How does a protein grip a surface that is both greasy and charged? Our site, on an ASCH domain-containing protein from Pseudomonadota, mixes leucines, isoleucines and a tyrosine with several acidic side chains. A binder has to cover the nonpolar parts without stranding those charges. The structures and binding effects we discuss are all computed, and none has been measured.

Here is the target: MKRINAILGSGAESNPEMGPIDDYWDQVIESYPELAVDHQMRSIGIDEETTGLIIDFIKEGEKVGTFSLPWLMESENIPNSHTGQPIILLSYDGKPEIVVQITEIEETTFGEIDYEVTKIDGPPVRDPDVWIPLHRDYWNNILKPYGRACTDDMPVIVEHFKMVYSE

And here is the starting nanobody: QVQLQESGGGLVQAGGSLRLSCAASGSIFSIYLIGWYRQAPGKEREFVAGIFPGDYTRYADSVKGRFTISRDNDTVYLQMNSLKPEDTAVYYCAALFLSVWGRSSDLAYWGQGTQVTVSS

Backbone model:
């Protein structure tokens, strides 16, 4: 069985059903016209339960950011996010759940990451002694097809956000 | 690289109990989300239970109150009580990413599975 691949931006061949997402976005900007700017959509989690857990952390203000890799974004032709940009978060199966808005973008390297950075992530992984080896293993796996490794000098984009719509 | 091995499956009568074990090489259970999934013949693989760093747990609605996930250093357990025939499946242990944006669903380390059969 193959799970729905994550969607990091426009142009993905296996995009979810866009009609319901467009309707959802129309509701968002009807309620909050100031969000009617360029936006992205991205999915999180691997099933209903893990999607729900991550979204609960975001709704409760316990996860206030995430991380992306310039090396991966370039290799996958995924557009970078930018400050002020709304992002629709989709469930693992492509349904819109919440909207976050990028509040700050910070550039760093993997070797420089410490608690001041990892504290933006959800409680289970916030401790750097958990976060760092977990992400080293994760990023080594996804970078391997591109001939890259998660080294201390690997660039990392820290994407701070807040939830702006949860209906 | 993460390697997972399930054990503890078997045949049990309805209302009975089984305890599944998932062993891993190294100290991965302190840093990964560990999940149990199951797949019955002709059905999609479905989430059963998960345990996260910091001992956060989640359960599918169909098993809440009957199943308990727990861990020690090198082993994650699934205690399955009040088993029903519909719990019959191959049970898989997985080590999972919670998330960076967008790619977490493609990176799971899976065990080989253990058969659980619940007779009526």
């Amino acid at each position: 069985m193959k799970r729905i691949n994550a969607i990091l931006g426009s142009g993905a061949e296996s995009n979810p059903e866009m009609g319901p997402i467009d309707d959802y976005w129309d509701q968002v900007i009807e309620s909050y016209p100031e969000l009617a700017v360029d936006h992205q959509m991205r999915s999180i989690g691997i099933d209903e339960e893990t999607t729900g857990l991550i979204i609960d952390f975001i709704k409760e203000g316990e996860k206030v950011g995430t991380f992306s890799l310039p090396w991966l974004m370039e290799s996958e032709n995924i557009p970078n996010s930018h400050t002020g940009q709304p992002i629709i978060l989709l469930s693992y199966d492509g349904k819109p759940e919440i909207v976050v808005q990028i509040t700050e973008i910070e550039e760093t390297t993997f070797g420089e990451i410490d608690y001041e950075v990892t504290k933006i992530d959800g409680p289970p992984v916030r401790d750097p002694d958990v976060w760092i080896p977990l992400h080293r293993d994760y990023w080594n796996n996804i970078l391997k097809p591109y001939g890259r490794a998660c080294t201390d000098d690997m660039p990392v984009i820290v994407e701070h956000f807040k939830m702006v719509y949860s209906e | 690289q993460v390697q997972l091995q399930e054990s503890g499956g078997g045949l049990v009568q309805a209302g009975g109990s089984l305890r599944l074990s998932c062993a891993a090489s190294g100290s991965i259970f302190s840093i990964y989300l560990i999940g149990w999934y199951r797949q019955a013949p002709g059905k999609e693989r479905e989430f059963v239970a998960g345990i996260f760093p910091g001992d956060y747990t989640r359960y599918a609605d169909s098993v809440k109150g009957r199943f308990t996930i727990s861990r020690d250093n090198d082993t994650v357990y699934l205690q399955m009580n009040s088993l029903k025939p519909e719990d019959t499946a191959v049970y898989y242990c997985a080590a999972l990413f919670l998330s960076v944006w967008g790619r977490s669903s493609d990176l799971a380390y899976w065990g080989q599975g253990t058969q659980v059969t619940v007779s009526s």

Numbering is sequential along each chain, with no antibody scheme applied. Mutations are always in the binder, and each step is compared with the template, the best design so far.

## Step 1: L96→K

We begin in CDR3, where L96 rests against the target's I46. L96→K is predicted to stabilize the complex, and it enters the template.

The lysine keeps that contact, adds target D47 and T50, and forms salt bridges with D47 and E49. Binder Y37 loses its hydrogen bond to D47, and binder W101 leaves target E159 and F161. Lysine probably suits this spot because its hydrocarbon stem can pack while its charged tip pairs with the acids.

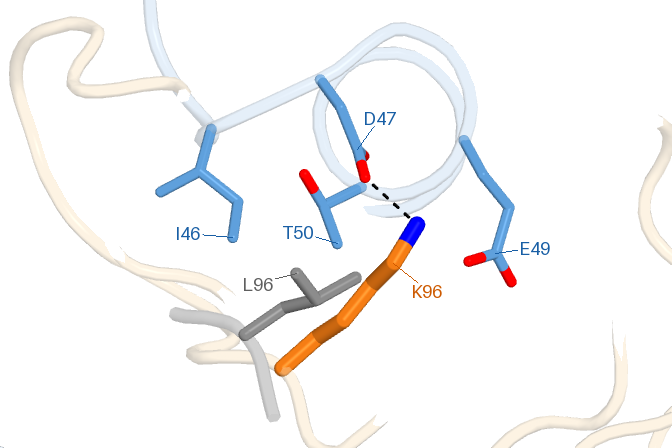
L96→K beside target I46, D47, E49 and T50, with the old side chain gray, the new one orange and target residues blue. Only one of the repeated predictions is pictured each time, with dashes for its possible hydrogen bonds; the text counts only contacts that most of the models share.

## Step 2: W101→Y

W101, also in CDR3, now lies against target L8, R42, S68 and M73, with a backbone hydrogen bond to Y138. With W101→Y, the prediction is a strongly destabilized complex, so we keep tryptophan.

The variant has no reliable binding pose to inspect. Tyrosine's smaller, more polar ring may fill this space less well.

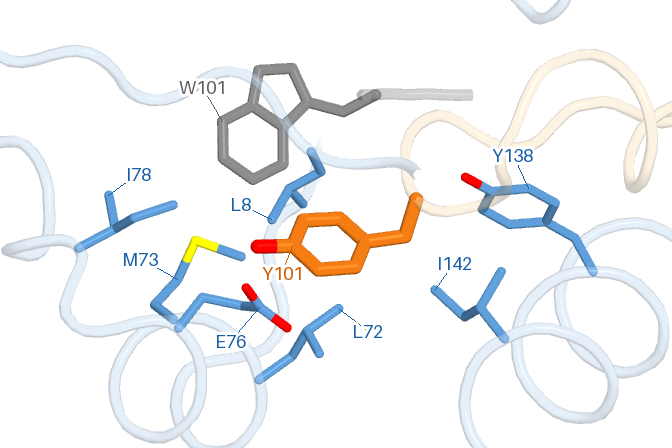
W101→Y laid onto the earlier design's pose, among target residues including L8, M73 and Y138.

## Step 3: G102→Q

Next door, G102 only grazes target L8, S43, I44, G45 and Y138. G102→Q is predicted to destabilize the complex severely, and the template stays.

Again, no dependable pose emerges. Glutamine may disturb this loop as it sits in the current template, but we have no contacts to confirm that.

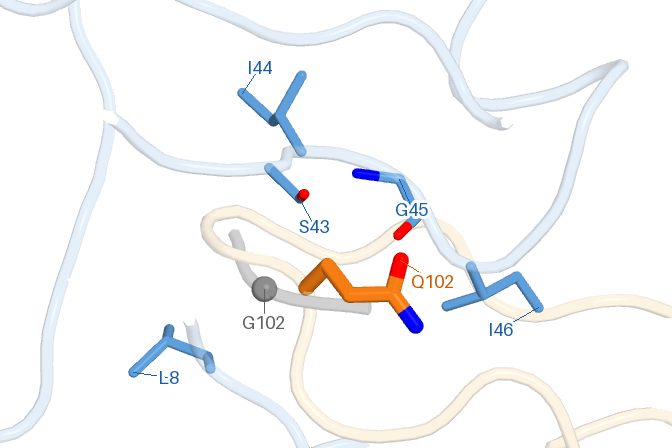
G102→Q near target L8, S43, I44, G45 and I46.

## Step 4: F97→P + S99→A + W101→Y

In CDR3, F97 contacts target L134, D137 and Y138, while S99 hydrogen-bonds to D121 and, through backbone, to H135. W101 sits as before. Together, F97→P + S99→A + W101→Y are predicted to destabilize the complex, and we drop them.

P97 meets target I46, and A99 meets Y138. Y101 retains L8, S68 and the backbone bond and adds F67, but lacks R42 and M73. Step 2 makes the tyrosine a suspect, although this combination cannot isolate it.

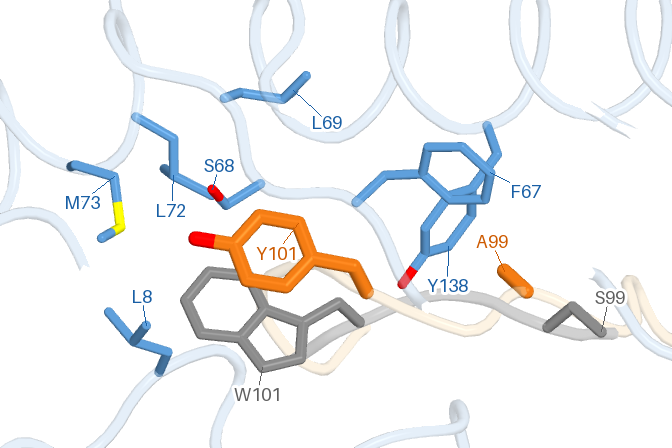
W101→Y and S99→A with target residues including L8, F67, S68, M73 and Y138.

## Step 5: F52→A + F97→P + S99→A

Now the same mutations at 97 and 99 accompany one in CDR2, where F52 touches target L53 and P124. The calculation has F52→A + F97→P + S99→A stabilizing the complex, and all three join the template.

A52 keeps only P124, while P97 and A99 again meet target I46 and Y138. Binder L33 gains target E49, and binder G102 gains a backbone hydrogen bond to Y138. Smaller side chains and a stiffening proline may let the loops settle better, but the credit belongs to the set.

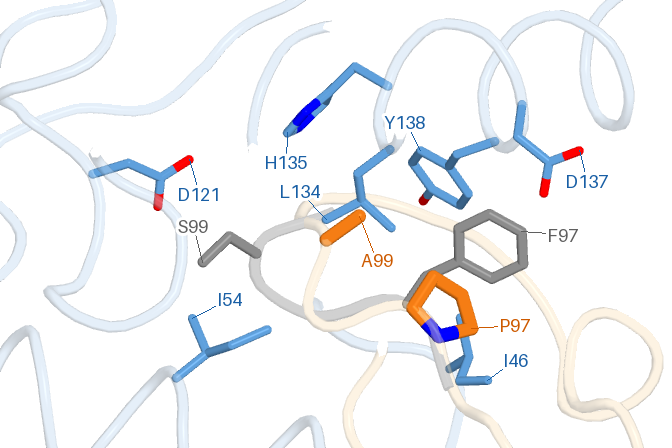
F97→P and S99→A with target residues including I46, D121, H135 and Y138.

## Step 6: K96→A + P97→F + A99→S

K96 is paired with target D47 and E49, P97 touches I46, and A99 touches Y138. K96→A + P97→F + A99→S is predicted to destabilize the complex greatly. The template stands.

F97 and S99 recover their earlier partners, but A96 touches only I46, and binder L33 and Y37 both lose target E49. The missing salt bridges are a plausible cause, consistent with step 1, though the reversions may contribute.

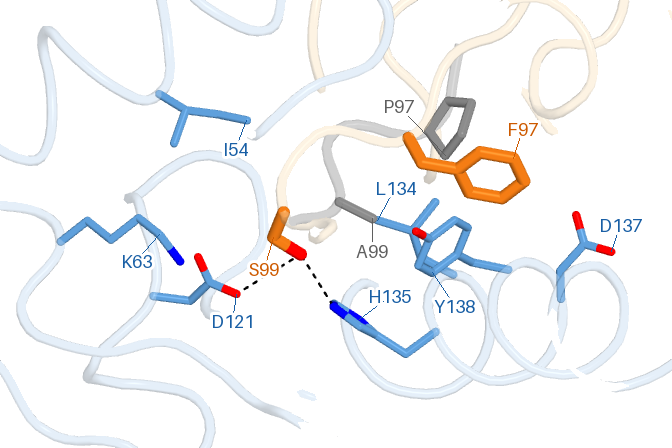
A99→S and P97→F with target residues including D121, L134, H135 and Y138.

## Step 7: S30→F

Over in CDR1, S30 just brushes the target's V130. S30→F leaves predicted stability essentially unchanged, so serine stays.

The phenylalanine also merely brushes V130. A large hydrophobic group presumably earns little where it finds nothing to bury itself against.

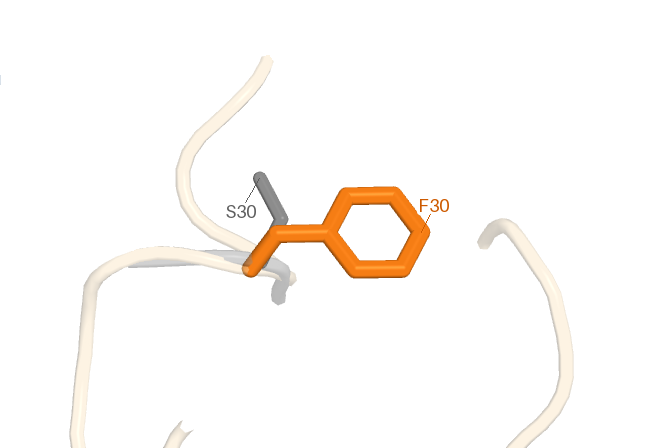
S30→F, with no target residue close enough to be drawn.

## Step 8: I31→L + L33→S + P53→M

In CDR1, I31 covers target V130, P133 and L134, and L33 touches E49. In CDR2, P53 contacts target P124 and V130. A less stable complex is predicted for I31→L + L33→S + P53→M, and we move on without them.

L31 gives up L134, and M53 gives up V130. S33 hydrogen-bonds to E49, while binder Y37 switches from E49 to D47. The new bond may not repay the lost packing, but we cannot separate the mutations.

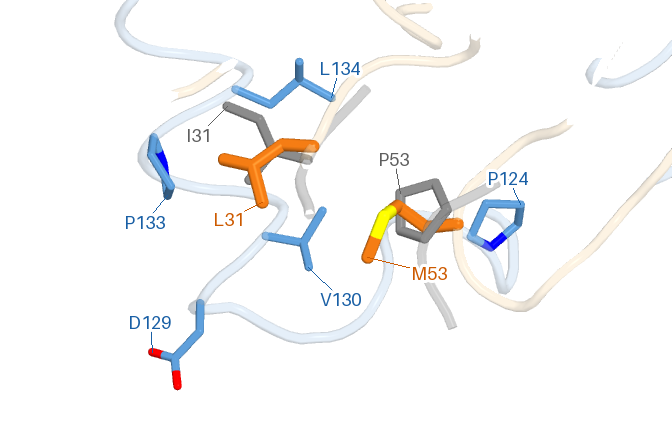
I31→L and P53→M near target P124, V130, P133 and L134.

## Step 9: I31→A + G102→T + R103→S

I31 sits on that same patch. In CDR3, G102 makes its backbone bond to target Y138, and R103 contacts L8 and hydrogen-bonds to S10. I31→A + G102→T + R103→S is predicted to destabilize the complex markedly, and none is retained.

A31 reaches only V130. T102 trades its bond for packing on target G45 and I46, and S103 scarcely reaches I142. Weakening separate parts of the interface at once probably adds up.

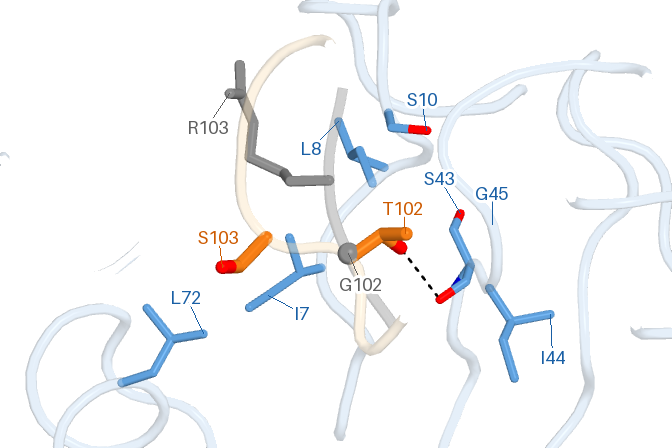
G102→T and R103→S with target residues including L8, S10, I44 and G45.

## Step 10: G102→R

Consider G102 alone, with its backbone bond to target Y138. G102→R is predicted neither to stabilize nor to destabilize the complex appreciably, and glycine remains.

Arginine preserves the bond and lies against target L8 and I142, while binder L33 loses E49. So a large side chain can fit here. The template has changed since step 3, and the contacts do not explain why glutamine fared so differently.

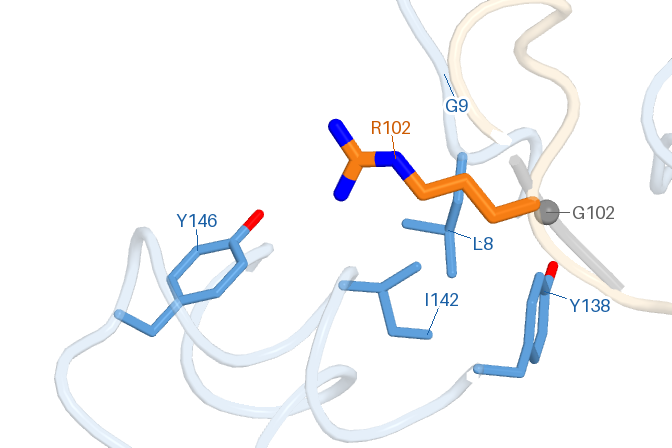
G102→R with target residues including L8, Y138 and I142.

## Step 11: I31→L + P97→L + S104→G

I31 covers target V130, P133 and L134. In CDR3, P97 rests on target I46, which S104 lightly touches. For I31→L + P97→L + S104→G, we see a large predicted destabilization, and the template holds.

No trustworthy pose is found. Removing a proline and adding a glycine could make CDR3 too flexible, but that is conjecture, and L31 may share the blame.

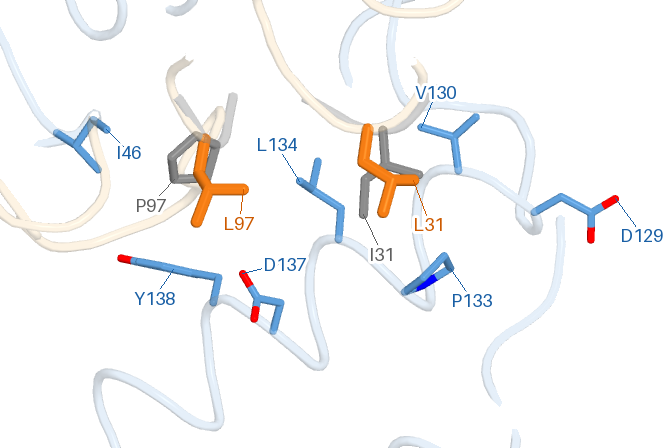
I31→L and P97→L with target residues including I46, V130, L134 and Y138.

## Step 12: I34→T

I34, in CDR1, has no persistent contact with the target. I34→T is predicted to stabilize the complex, and we carry it forward.

Threonine makes no lasting contact either, and binder I31 actually loses target L134. The contacts do not explain the gain, which might reflect how the loop is supported within the nanobody.

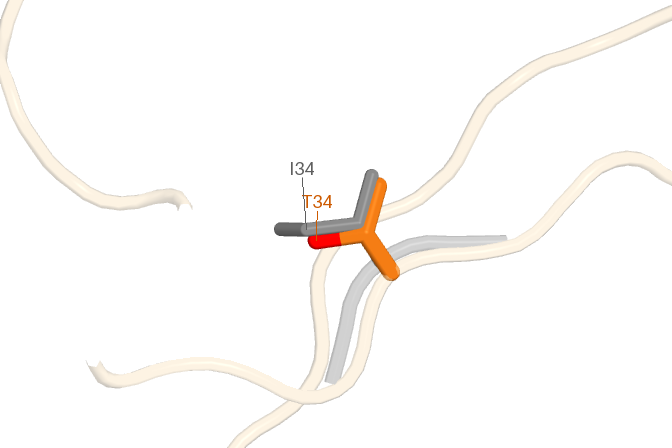
I34→T, with no target residue near enough to be shown.

## Step 13: P53→W

Back in CDR2, P53 sits against target P124 and V130. Strong destabilization is predicted for P53→W, so proline stays.

Tryptophan keeps only V130, just as methionine kept only P124 in step 8. Proline's compact ring seems better shaped to touch both, and may also hold the loop's turn.

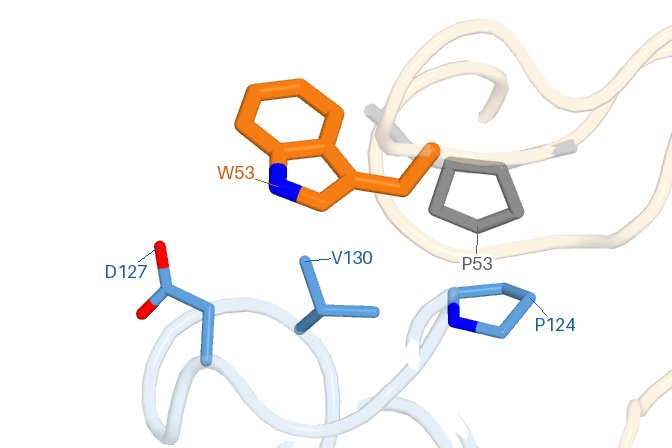
P53→W near target P124, D127 and V130.

## Step 14: S105→I

S105, in CDR3, has only a glancing contact with target I46. S105→I is predicted to destabilize the complex and is set aside.

I105 makes a backbone hydrogen bond to target S10, but binder L107 loses I46. The branched side chain may shift the loop without gaining any packing of its own.

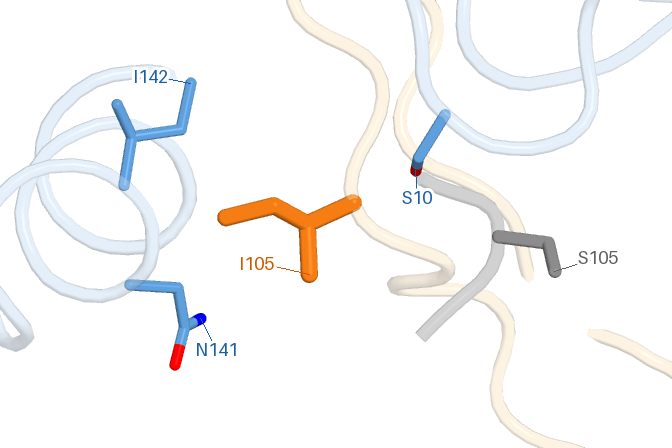
S105→I near target S10, N141 and I142, with the old binder laid onto the new pose.

## Step 15: I31→Y

I31 now touches target V130 and P133. With I31→Y, predicted stability is about the same, and we keep isoleucine.

Tyrosine adds packing on target L134 and D137, plus a hydrogen bond to D137. The cost of stripping water from these polar groups may offset the extra contact.

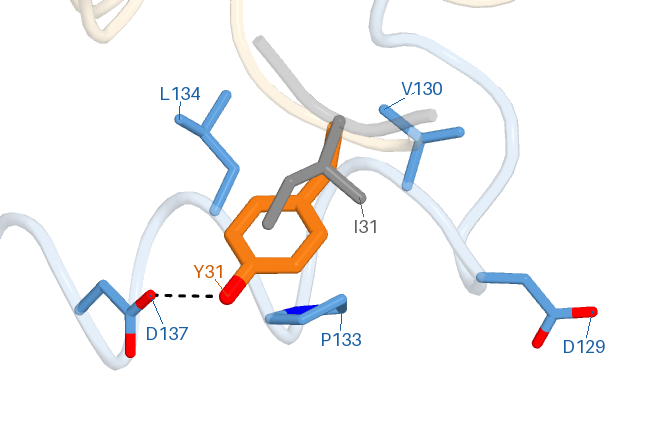
I31→Y with target residues including V130, P133, L134 and D137.

## What the target asks of a binder

The best design carries I34→T + F52→A + L96→K + F97→P + S99→A. It is predicted to form a far more stable complex than the starting nanobody, with a confidently modelled interface.

Its sequence is: QVQLQESGGGLVQAGGSLRLSCAASGSIFSIYLTGWYRQAPGKEREFVAGIAPGDYTRYADSVKGRFTISRDNDTVYLQMNSLKPEDTAVYYCAAKPLAVWGRSSDLAYWGQGTQVTVSS

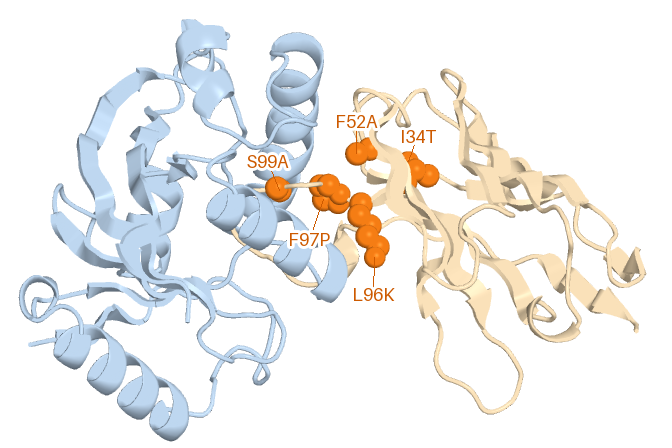
The final complex, with the target pale blue, the binder pale orange and side chains that differ from the start as orange spheres.

The predictions favor positive charge facing the target's acids: binder K96 pairs with D47 and E49, helped at E49 by binder R58 and Y37. They favor tryptophan at 101, against target L8, R42, S68 and M73, and proline at 53, against P124 and V130. Compact A52, P97 and A99 are favored as a set, and threonine at 34 for reasons that remain unclear.

Binder L98 and L107 supply nonpolar packing around target I54 and Y138, respectively, and binder Y32 hydrogen-bonds to D137, though these positions were never varied. Position 31 accepts isoleucine or tyrosine, and 102 accepts glycine or arginine.

The predictions argue against tyrosine at 101, tryptophan at 53, isoleucine at 105 and, in the template tested, glutamine at 102. Added bulk at the rim brings no predicted benefit. What they favor overall is matched charge and closely fitted loops.